Designing an antibody Fv against a stress-response A/B barrel protein

The target is a stress-response A/B barrel domain-containing protein from Gelatoporiaceae.

Target sequence: MTVQHIVIAKFRNDESDEAKEQVFEKLSQLLGGIPAIKDFHVGPPILPGGARGFDFGMTLRFDDTEGFFEYVQHPNHEKIIAYLQPIVKESIAYPVDSPAQSKL

Starting Fv, with heavy (H:) and light (L:) chains each numbered sequentially: VH: EVQLVQSGAEVKKPGASVKVSCKASGYTLTPDEAHWVRQAPGQGLEWMGRIDIGSGDTNYAQKFQGRVTMTRDTSISTAYMELSRLRSDDTAVYYCARRFFGYWGQGTLVTVSS VL: QSVLTQPPSVSEAPRQRVTISCSGSSSKFESLKFHWYQQLPGKAPKLLIYYNKKRKAGVSDRFSGSKSGTSASLAISGLQSEDEADYYCAASDDGMTYVVFGGGTKLTVL

The two are predicted to dock like this:
């Protein structure tokens, strides 16, 4: 019933660790302003050698598809796109329908 | 702000085909997709179909099945709608809508006349 | 064969409230999601309400949507001359892979 939304992205240029941290902080501020997002994480890959050149990712959790489309239509979604456009060359967006949950 | 750029107006003869394009600027944080909606002069909105730009998967309205083909170019985030065997009642403004109808293009007038 | 029926026109005085109805032709509309669009003269449509009652950001809270069974309603309170437009309902599955539009309603503010 929940939606887990996955986004991974490549920077246009190499970024310093400091510049990346600023990007993640800005994304976290904007994502945190979207009530439909029940949980989110933003950061670099822990295994960059296997990341196929993707420099960072984020995961967003929603209670249902209604919540996912609220995120799609939210003004902070547009602010994030405008912020990333000059610094990201490629992204993949993959909303996962999650009917089964971990029993860990 | 996302902007949708549609191709320019077209004049066609009956029996011809028309291909309209719709390019979105910027990257997306949601699956990239486009809907096509037309509006004949003085008439209402009519959904024609949609395409998932990433996969190429399509869903067409039954009325247009067999005459409409929706395609895409993933490298430039552009959707295309081609309508074949045109007739005079296909004269309309053709809109693309993206981001799940959150954004609409300004429309492309297609005129079909002999 | 799925049809959404809207009144062709409605009118109401300024500052009053108007409701625009949208009726589905079969029971399958009970599971569908309703959306509402405003089209100003000579302009492209603009999303107002999605998923029955969610208001798109930037849309005045004078606009509200509701659903009952196979039907939906758009209510506009505090009518202003700028609200004169055509209004379309639409219905879709959850993922918006299939969509049907109503015939549209012309709103006149007298």
């Amino acid at each position: 019933m929940t939606v887990q939304h996955i986004v991974i992205a490549k920077f246009r240029n190499d970024e310093s660790d400091e510049a990346k941290e600023q990007v993640f902080e800005k994304l976290s501020q904007l994502l945190g302003g979207i009530p439909a997002i029940k949980d989110f994480h933003v950061g670099p890959p822990i295994l960059p050698g296997g990341a196929r050149g993707f420099d960072f990712g984020m995961t967003l959790r929603f209670d249902d598809t209604e919540g996912f489309f609220e995120y799609v239509q939210h003004p902070n979604h547009e602010k994030i796109i405008a912020y990333l456009q000059p610094i990201v060359k490629e992204s993949i967006a993959y909303p996962v329908d999650s009917p089964a949950q971990s029993k860990l | 702000e996302v902007q949708l750029v549609q191709s320019g107006a077209e004049v066609k003869k009956p029996g011809a085909s028309v291909k309209v394009s719709c390019k979105a600027s910027g990257y997306t944080l949601t699956p990239d997709e486009a809907h096509w909606v037309r509006q004949a002069p003085g008439q209402g909105l009519e959904w024609m179909g949609r395409i998932d730009i990433g996969s190429g998967d399509t869903n067409y309205a039954q009325k247009f099945q067999g005459r409409v083909t929706m395609t895409r170019d993933t490298s430039i985030s552009t959707a295309y709608m081609e309508l074949s065997r045109l007739r005079s009642d296909d004269t309309a403004v053709y809109y693309c809508a993206r981001r799940f109808f959150g954004y609409w293009g300004q429309g492309t007038l297609v005129t079909v006349s002999s | 064969q799925s049809v959404l029926t809207q009144p062709p026109s409605v009118s109401e005085a300024p500052r009053q409230r108007v409701t625009i109805s949208c009726s589905g032709s079969s029971s399958k509309f009970e599971s569908l999601k309703f959306h509402w669009y405003q089209q100003l003269p000579g302009k492209a449509p603009k999303l107002l309400i999605y998923y029955n009652k969610k208001r798109k950001a930037g849309v005045s809270d004078r606009f509200s949507g509701s659903k009952s069974g196979t039907s939906a309603s758009l209510a506009i309170s505090g009518l202003q001359s700028e609200d004169e437009a055509d209004y379309y309902c639409a219905a879709s599955d959850d993922g918006m892979t299939y969509v049907v539009f109503g015939g549209g309603t012309k709103l006149t503010v007298l």

All structures and outcomes here are computed, and none is measured.

Predicted binding strength for the H:Arg99Lys and L:Lys54His variant seems about level with the parent sequence, the best design so far. In CDR-H3, H:Lys99 gives up the arginine's salt bridge to target Glu78 but hydrogen bonds to target His77 and the Val72 backbone. In CDR-L2, H-bonding replaces charge pairing: L:His54 bonds to target Glu70, where lysine formed salt bridges with Glu66 and Glu70. Gains and losses may cancel, and the parent stays.

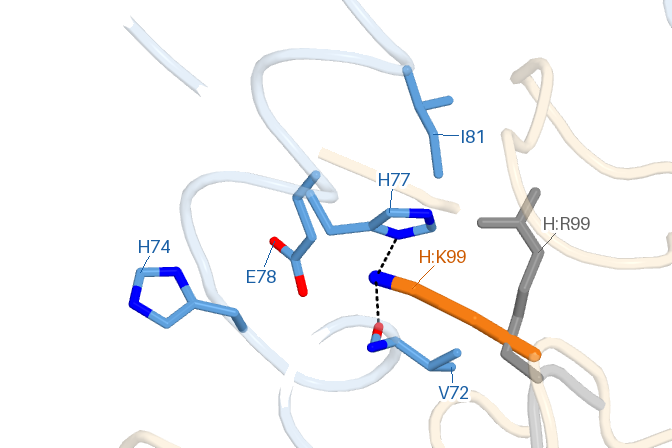
H:Arg99Lys near target Val72, His77 and Glu78, with the old side chain gray, the new one orange and target residues blue. Only one of the repeated predictions is pictured each time, with dashes for its possible hydrogen bonds; the text goes by what most predictions agree on, which may be fewer bonds.

Predicted affinity after L:Tyr50Phe and L:Gly95Ser is essentially unchanged. Framework position L:50 still rests against target Glu70 and Gln73 and now also meets Phe69, so its hydroxyl seems dispensable. In CDR-L3, either residue at L:95 only grazes that phenylalanine. Neither replacement is kept.

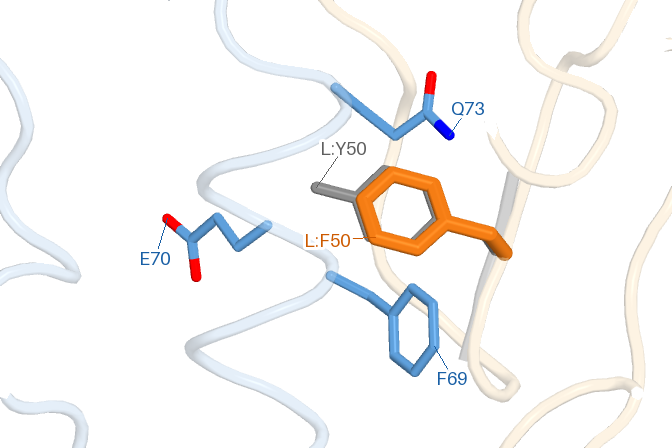
L:Tyr50Phe beside target Phe69, Glu70 and Gln73.

H:Tyr27Trp and L:Tyr51Asn leave the Fv a much weaker predicted binder. The parent's H:Tyr27, in CDR-H1, lies against target Gln85 and Val88, while L:Tyr51, in CDR-L2, covers target Glu66 and Phe69. The variant cannot be placed reliably, so added bulk at one site and a lost ring at the other are both only possible causes.

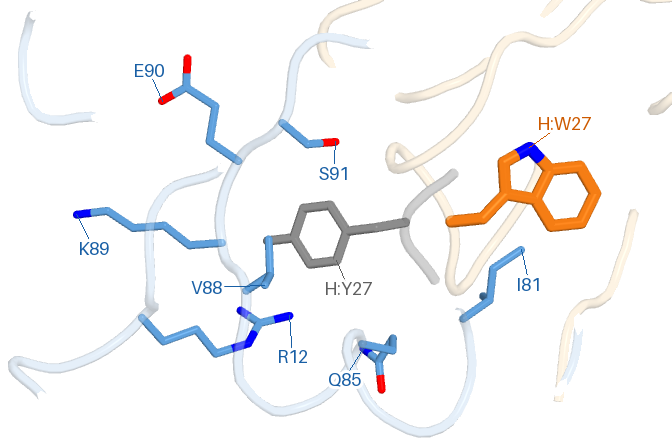
H:Tyr27Trp near target Gln85 and Val88.

In simulations, the H:Tyr103Lys and L:Ala57Leu variant binds far less favorably than the parent. H:Tyr103 in CDR-H3 normally leans on and hydrogen bonds to target Glu78, and L:Ala57 in CDR-L2 fits against target Pro75. Lysine could in principle pair with the glutamate, but no dependable complex emerges to show what either replacement does.

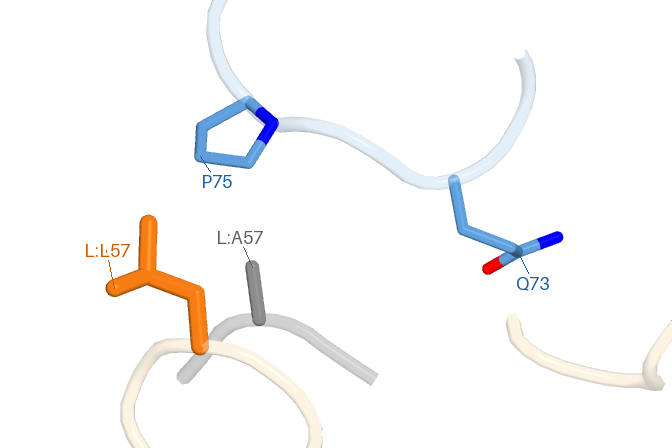
L:Ala57Leu beside target Gln73 and Pro75.

Predicted binding strength for the H:Tyr27Ile and L:Tyr50Phe variant seems higher than for the parent. H:Ile27 keeps the contact with target Val88, reaches Leu84 and makes a backbone hydrogen bond with Gln85. A branched hydrocarbon plausibly suits this nonpolar patch. L:Phe50 again picks up target Phe69. Its earlier neutral pairing points toward the isoleucine without isolating it, and both enter the parent sequence.

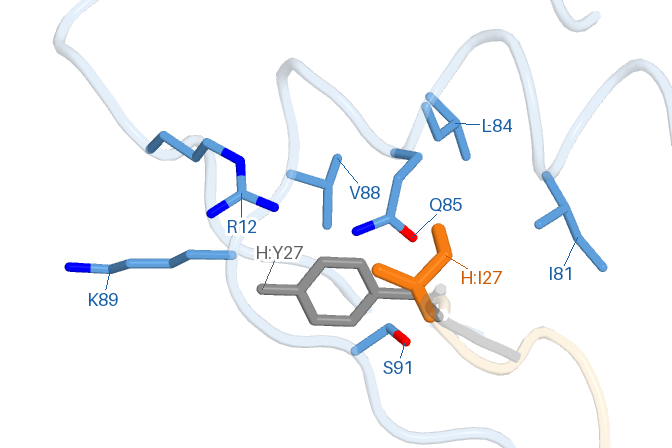
H:Tyr27Ile near target Leu84, Gln85 and Val88.

Affinity after H:Ile27Leu and L:Phe50Thr is predicted to drop sharply. The variant's position on the target is uncertain. Leucine moves the branch point of the side chain facing target Leu84 and Val88, and threonine removes the ring spanning target Phe69, Glu70 and Gln73. Either could spoil the fit.

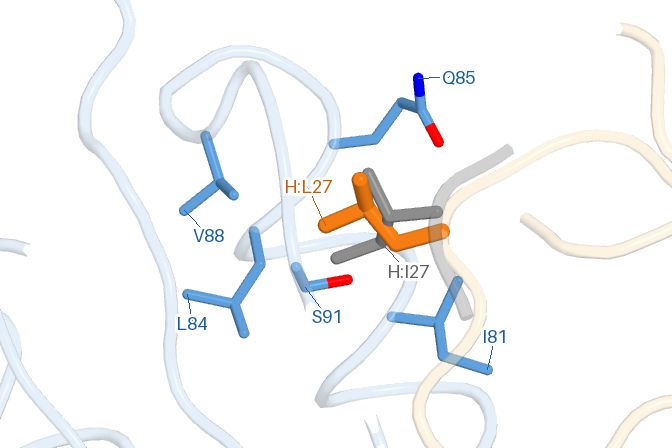
H:Ile27Leu near target Leu84, Gln85 and Val88.

H:Thr30Leu and L:Phe50His make the Fv a far weaker binder in the prediction. The parent's H:Thr30, in CDR-H1, nestles among target Phe68, Tyr71 and Val72, where leucine may be too large. Histidine keeps a ring at L:50, but a smaller, more polar one. With no trustworthy model of the complex, both explanations remain tentative.

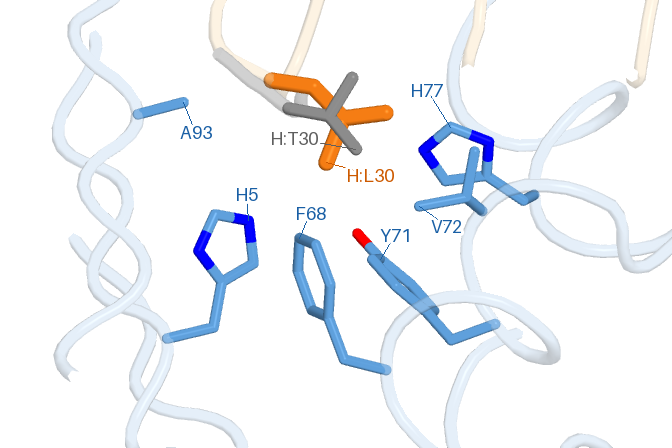
H:Thr30Leu among target Phe68, Tyr71 and Val72.

In simulations, the L:Lys54His variant binds more favorably than the parent. The lysine's salt bridges to target Glu66 and Glu70 give way to a hydrogen bond with Glu66 and packing against both. Exposed salt bridges often contribute little, which may let a compact polar ring do better. This replacement, level earlier alongside H:Arg99Lys, earns the credit alone here and is carried forward.

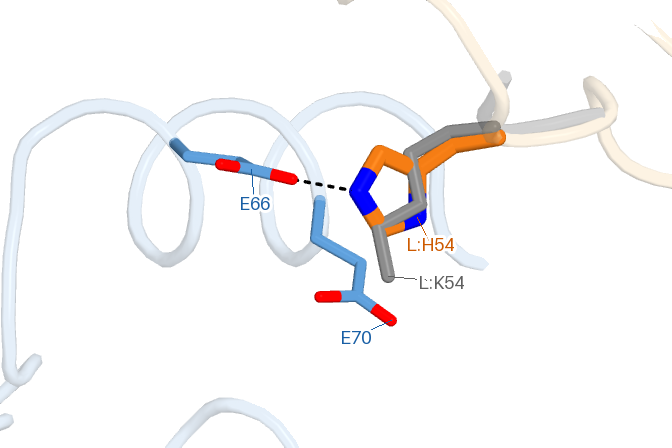
L:Lys54His beside target Glu66 and Glu70.

Predicted binding strength for the H:Arg99Phe and L:Lys53Arg variant seems far lower than for the parent. H:Phe99 only brushes target Val72 and Gln73, losing the arginine's backbone hydrogen bond with Gln73 and salt bridge to Glu78. Nearby, H:Phe100 and H:Tyr103 also lose packing. New salt bridges from L:Arg53 in CDR-L2 to target Glu66 and from L:Lys56 to Glu78 apparently cannot compensate.

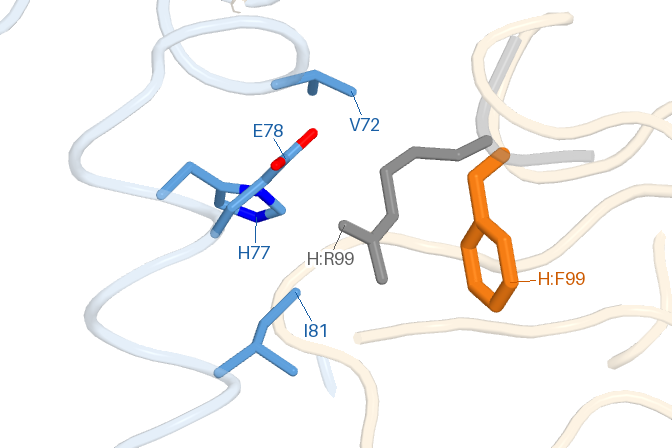
H:Arg99Phe near target Val72, His77 and Glu78.

Predicted affinity after H:Thr30Phe and L:Phe50Tyr is reduced. H:Phe30 retains target Phe68 and Val72 but exchanges Tyr71 for His77, while L:Tyr50 touches the same residues as phenylalanine did. H:Phe100 loses its backbone hydrogen bond with target Gln73, and L:Leu47 its contact there. The bulkier pair may shift the Fv along the helix, and the parent is retained.

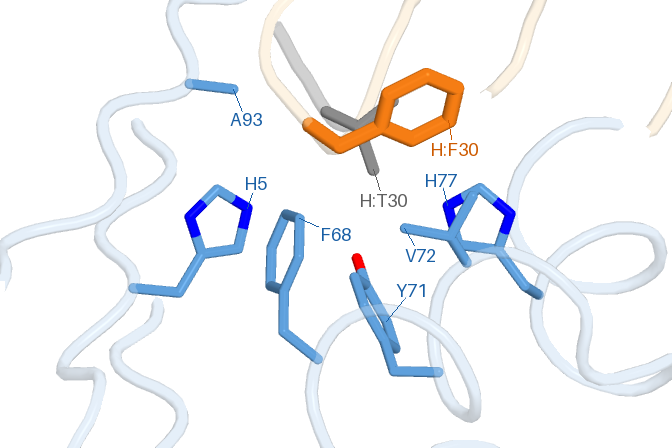
H:Thr30Phe among target Phe68, Tyr71, Val72 and His77.

L:Lys56Tyr and L:Gly95Ser leave the Fv a stronger predicted binder. L:Tyr56 in CDR-L2 lies against target Gln73 as lysine did, L:Ser95 remains marginal to target Phe69, and H:Thr30 loses touch with target Phe68. These contacts do not explain the gain, although a ring may cover the glutamine better. Both replacements join the parent sequence.

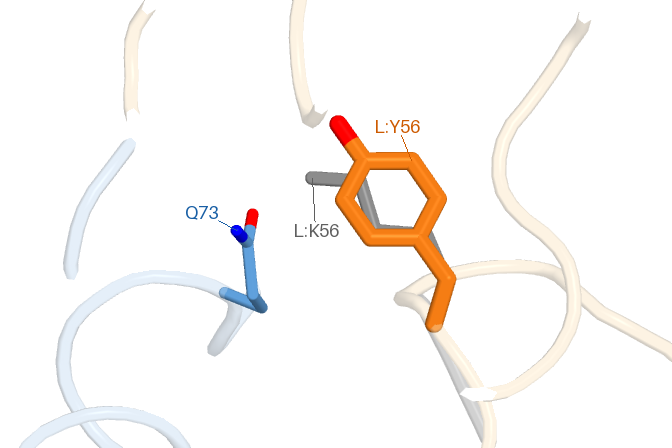
L:Lys56Tyr beside target Gln73.

In simulations, the H:Arg99Val and L:Phe50Leu variant binds much less favorably than the parent, and its placement is unreliable. In this parent, H:Arg99 runs along target Val72 and His77, hydrogen bonds to Gln73 and pairs with Glu78. Valine has neither the reach nor the charge for that, and leucine lacks the flat face of L:Phe50. Their shares of the loss cannot be separated.

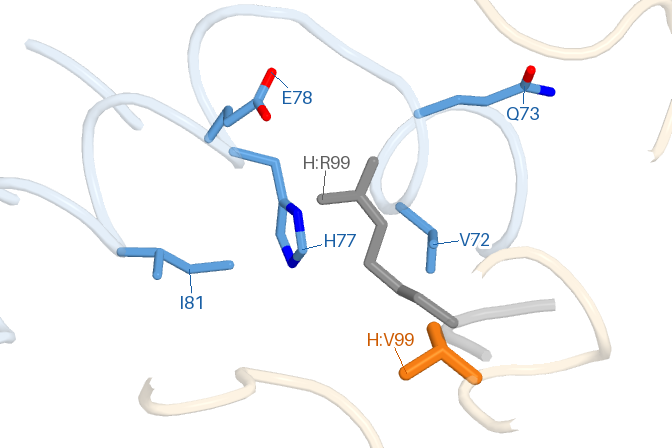
H:Arg99Val near target Val72, Gln73, His77 and Glu78.

Predicted binding strength for the L:Phe50Asn variant seems far lower than for the parent. This single replacement is enough to leave the complex poorly defined. A small amide presumably cannot cover target Phe69, Glu70 and Gln73 as a six-membered ring does. That reading also fits the declines in variants carrying threonine, histidine or leucine here.

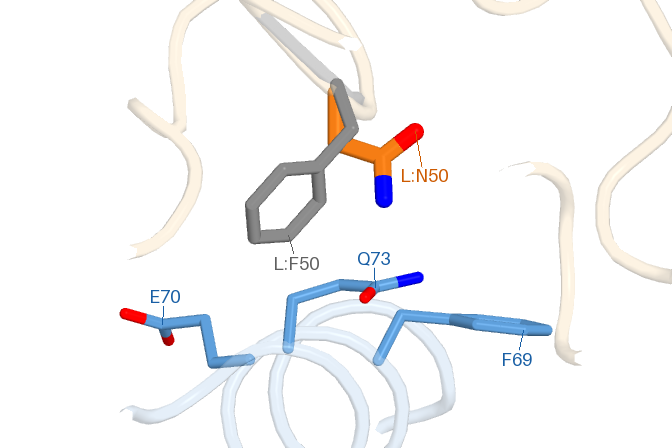
L:Phe50Asn beside target Phe69, Glu70 and Gln73, with the variant laid onto the earlier design's pose.

Affinity after H:Gly26Ala and H:Ile27Arg is predicted to fall steeply. H:Ala26, like glycine, only skims target Gln85. H:Arg27 abandons target Leu84, Val88 and the backbone hydrogen bond with Gln85, while H:Thr28 and H:Leu29 lose backbone hydrogen bonds with target Ser91 and Tyr71, respectively. A charge on a nonpolar patch, or the loss of glycine's flexibility, may unseat CDR-H1.

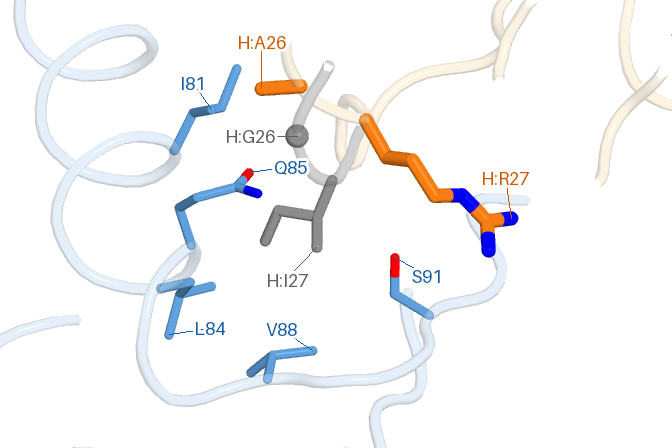
H:Ile27Arg and H:Gly26Ala near target Leu84, Gln85 and Val88.

H:Thr30Val and H:Tyr103Arg leave the Fv a much weaker predicted binder, with no clear docking arrangement. Valine nearly matches the shape of the threonine against target Val72 but lacks its hydroxyl. Arginine removes the phenol that engages target Glu78. As with lysine at H:103, a positive charge may be a poor substitute, though neither is tested alone.

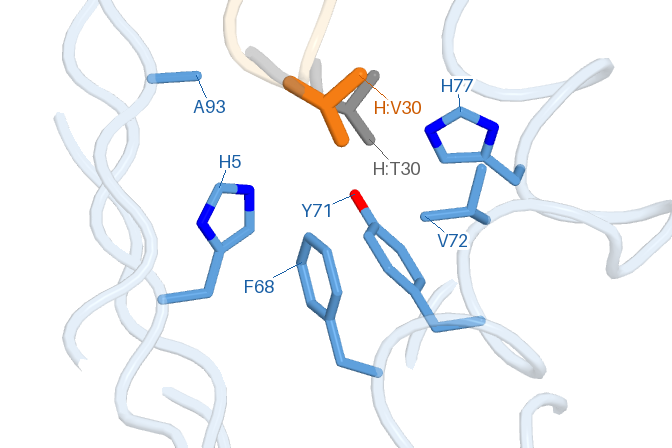
H:Thr30Val near target Phe68, Tyr71 and Val72.

In simulations, the H:Leu29Phe and H:Arg99Lys variant binds far more favorably than the parent. In CDR-H1, H:Leu29 contacts target Met58, His77, Ile80 and Ile81, with backbone hydrogen bonds to His5 and Tyr71. H:Phe29 keeps only Ile81 of these and settles against Leu84, Val88 and Ser91, a largely nonpolar surface suited to a ring. The loop readjusts: H:Ile27 leaves target Leu84 for Lys89 and Glu90, H:Pro31 meets target His5, and H:Thr28 loses its bond with target Ser91. H:Lys99 preserves the links to target Gln73 and Glu78, adding Ile81 and a hydrogen bond to the Val72 backbone. The gain belongs to the pair, and both are kept.

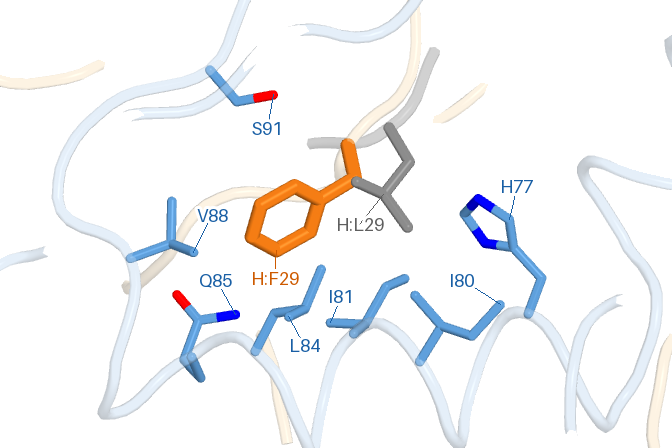
H:Leu29Phe near target Ile81, Leu84, Val88 and Ser91.

Predicted binding strength for the H:Lys99Ser and L:Tyr51Phe variant seems much lower than for the parent. H:Ser99 retains only the backbone hydrogen bond with target Gln73, losing Val72, Ile81 and the Glu78 salt bridge. L:Phe51 still covers target Glu66 and Phe69 but no longer reaches Thr65. The loss of length and charge at H:99 is the likelier cause, though it is not isolated.

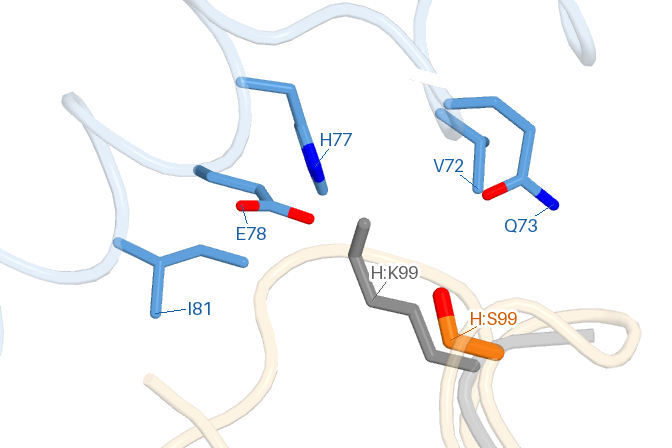
H:Lys99Ser near target Val72, Gln73, Glu78 and Ile81.

The best design overall is therefore the H:Leu29Phe and H:Arg99Lys variant, which inherits H:Tyr27Ile, L:Tyr50Phe, L:Lys54His, L:Lys56Tyr and L:Gly95Ser. Its interface is modelled confidently, and it is predicted to bind far better than the starting Fv.

Final sequence: VH: EVQLVQSGAEVKKPGASVKVSCKASGITFTPDEAHWVRQAPGQGLEWMGRIDIGSGDTNYAQKFQGRVTMTRDTSISTAYMELSRLRSDDTAVYYCARKFFGYWGQGTLVTVSS VL: QSVLTQPPSVSEAPRQRVTISCSGSSSKFESLKFHWYQQLPGKAPKLLIFYNKHRYAGVSDRFSGSKSGTSASLAISGLQSEDEADYYCAASDDSMTYVVFGGGTKLTVL

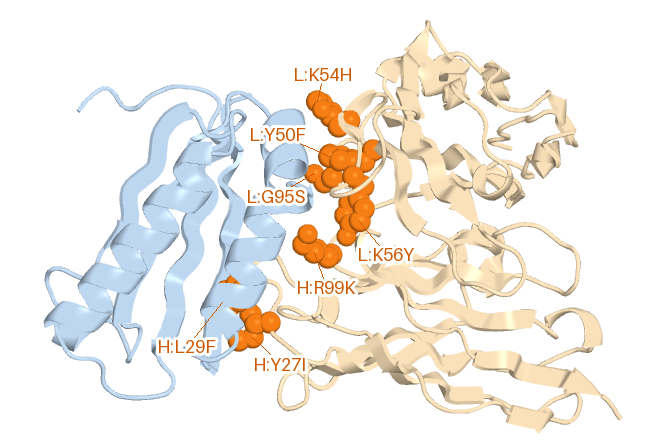
The whole final complex, with the target pale blue, the binder pale orange and side chains that differ from the start as orange spheres.

The predictions favor nonpolar CDR-H1 side chains against the target surface around Ile81, Leu84 and Val88, with isoleucine at H:27 and phenylalanine at H:29, followed by a small threonine at H:30. In CDR-H3 they favor a long, positive lysine or arginine at H:99, spanning target Val72, Gln73 and Glu78, with H:Tyr103 also engaging Glu78. Along the target helix bearing Glu66, Phe69, Glu70 and Gln73, they favor rings: H:Phe100, phenylalanine or tyrosine at L:50, L:Tyr51, L:His54 and L:Tyr56.

The clearest thing to avoid is a small polar residue at L:50. Variants with uncharged residues at H:99, bulk at H:30, arginine at H:27 or a positive charge at H:103 also fare worse in the predictions, though always alongside a second replacement. Even beside the target's glutamates, a close fit appears to matter more than extra salt bridges.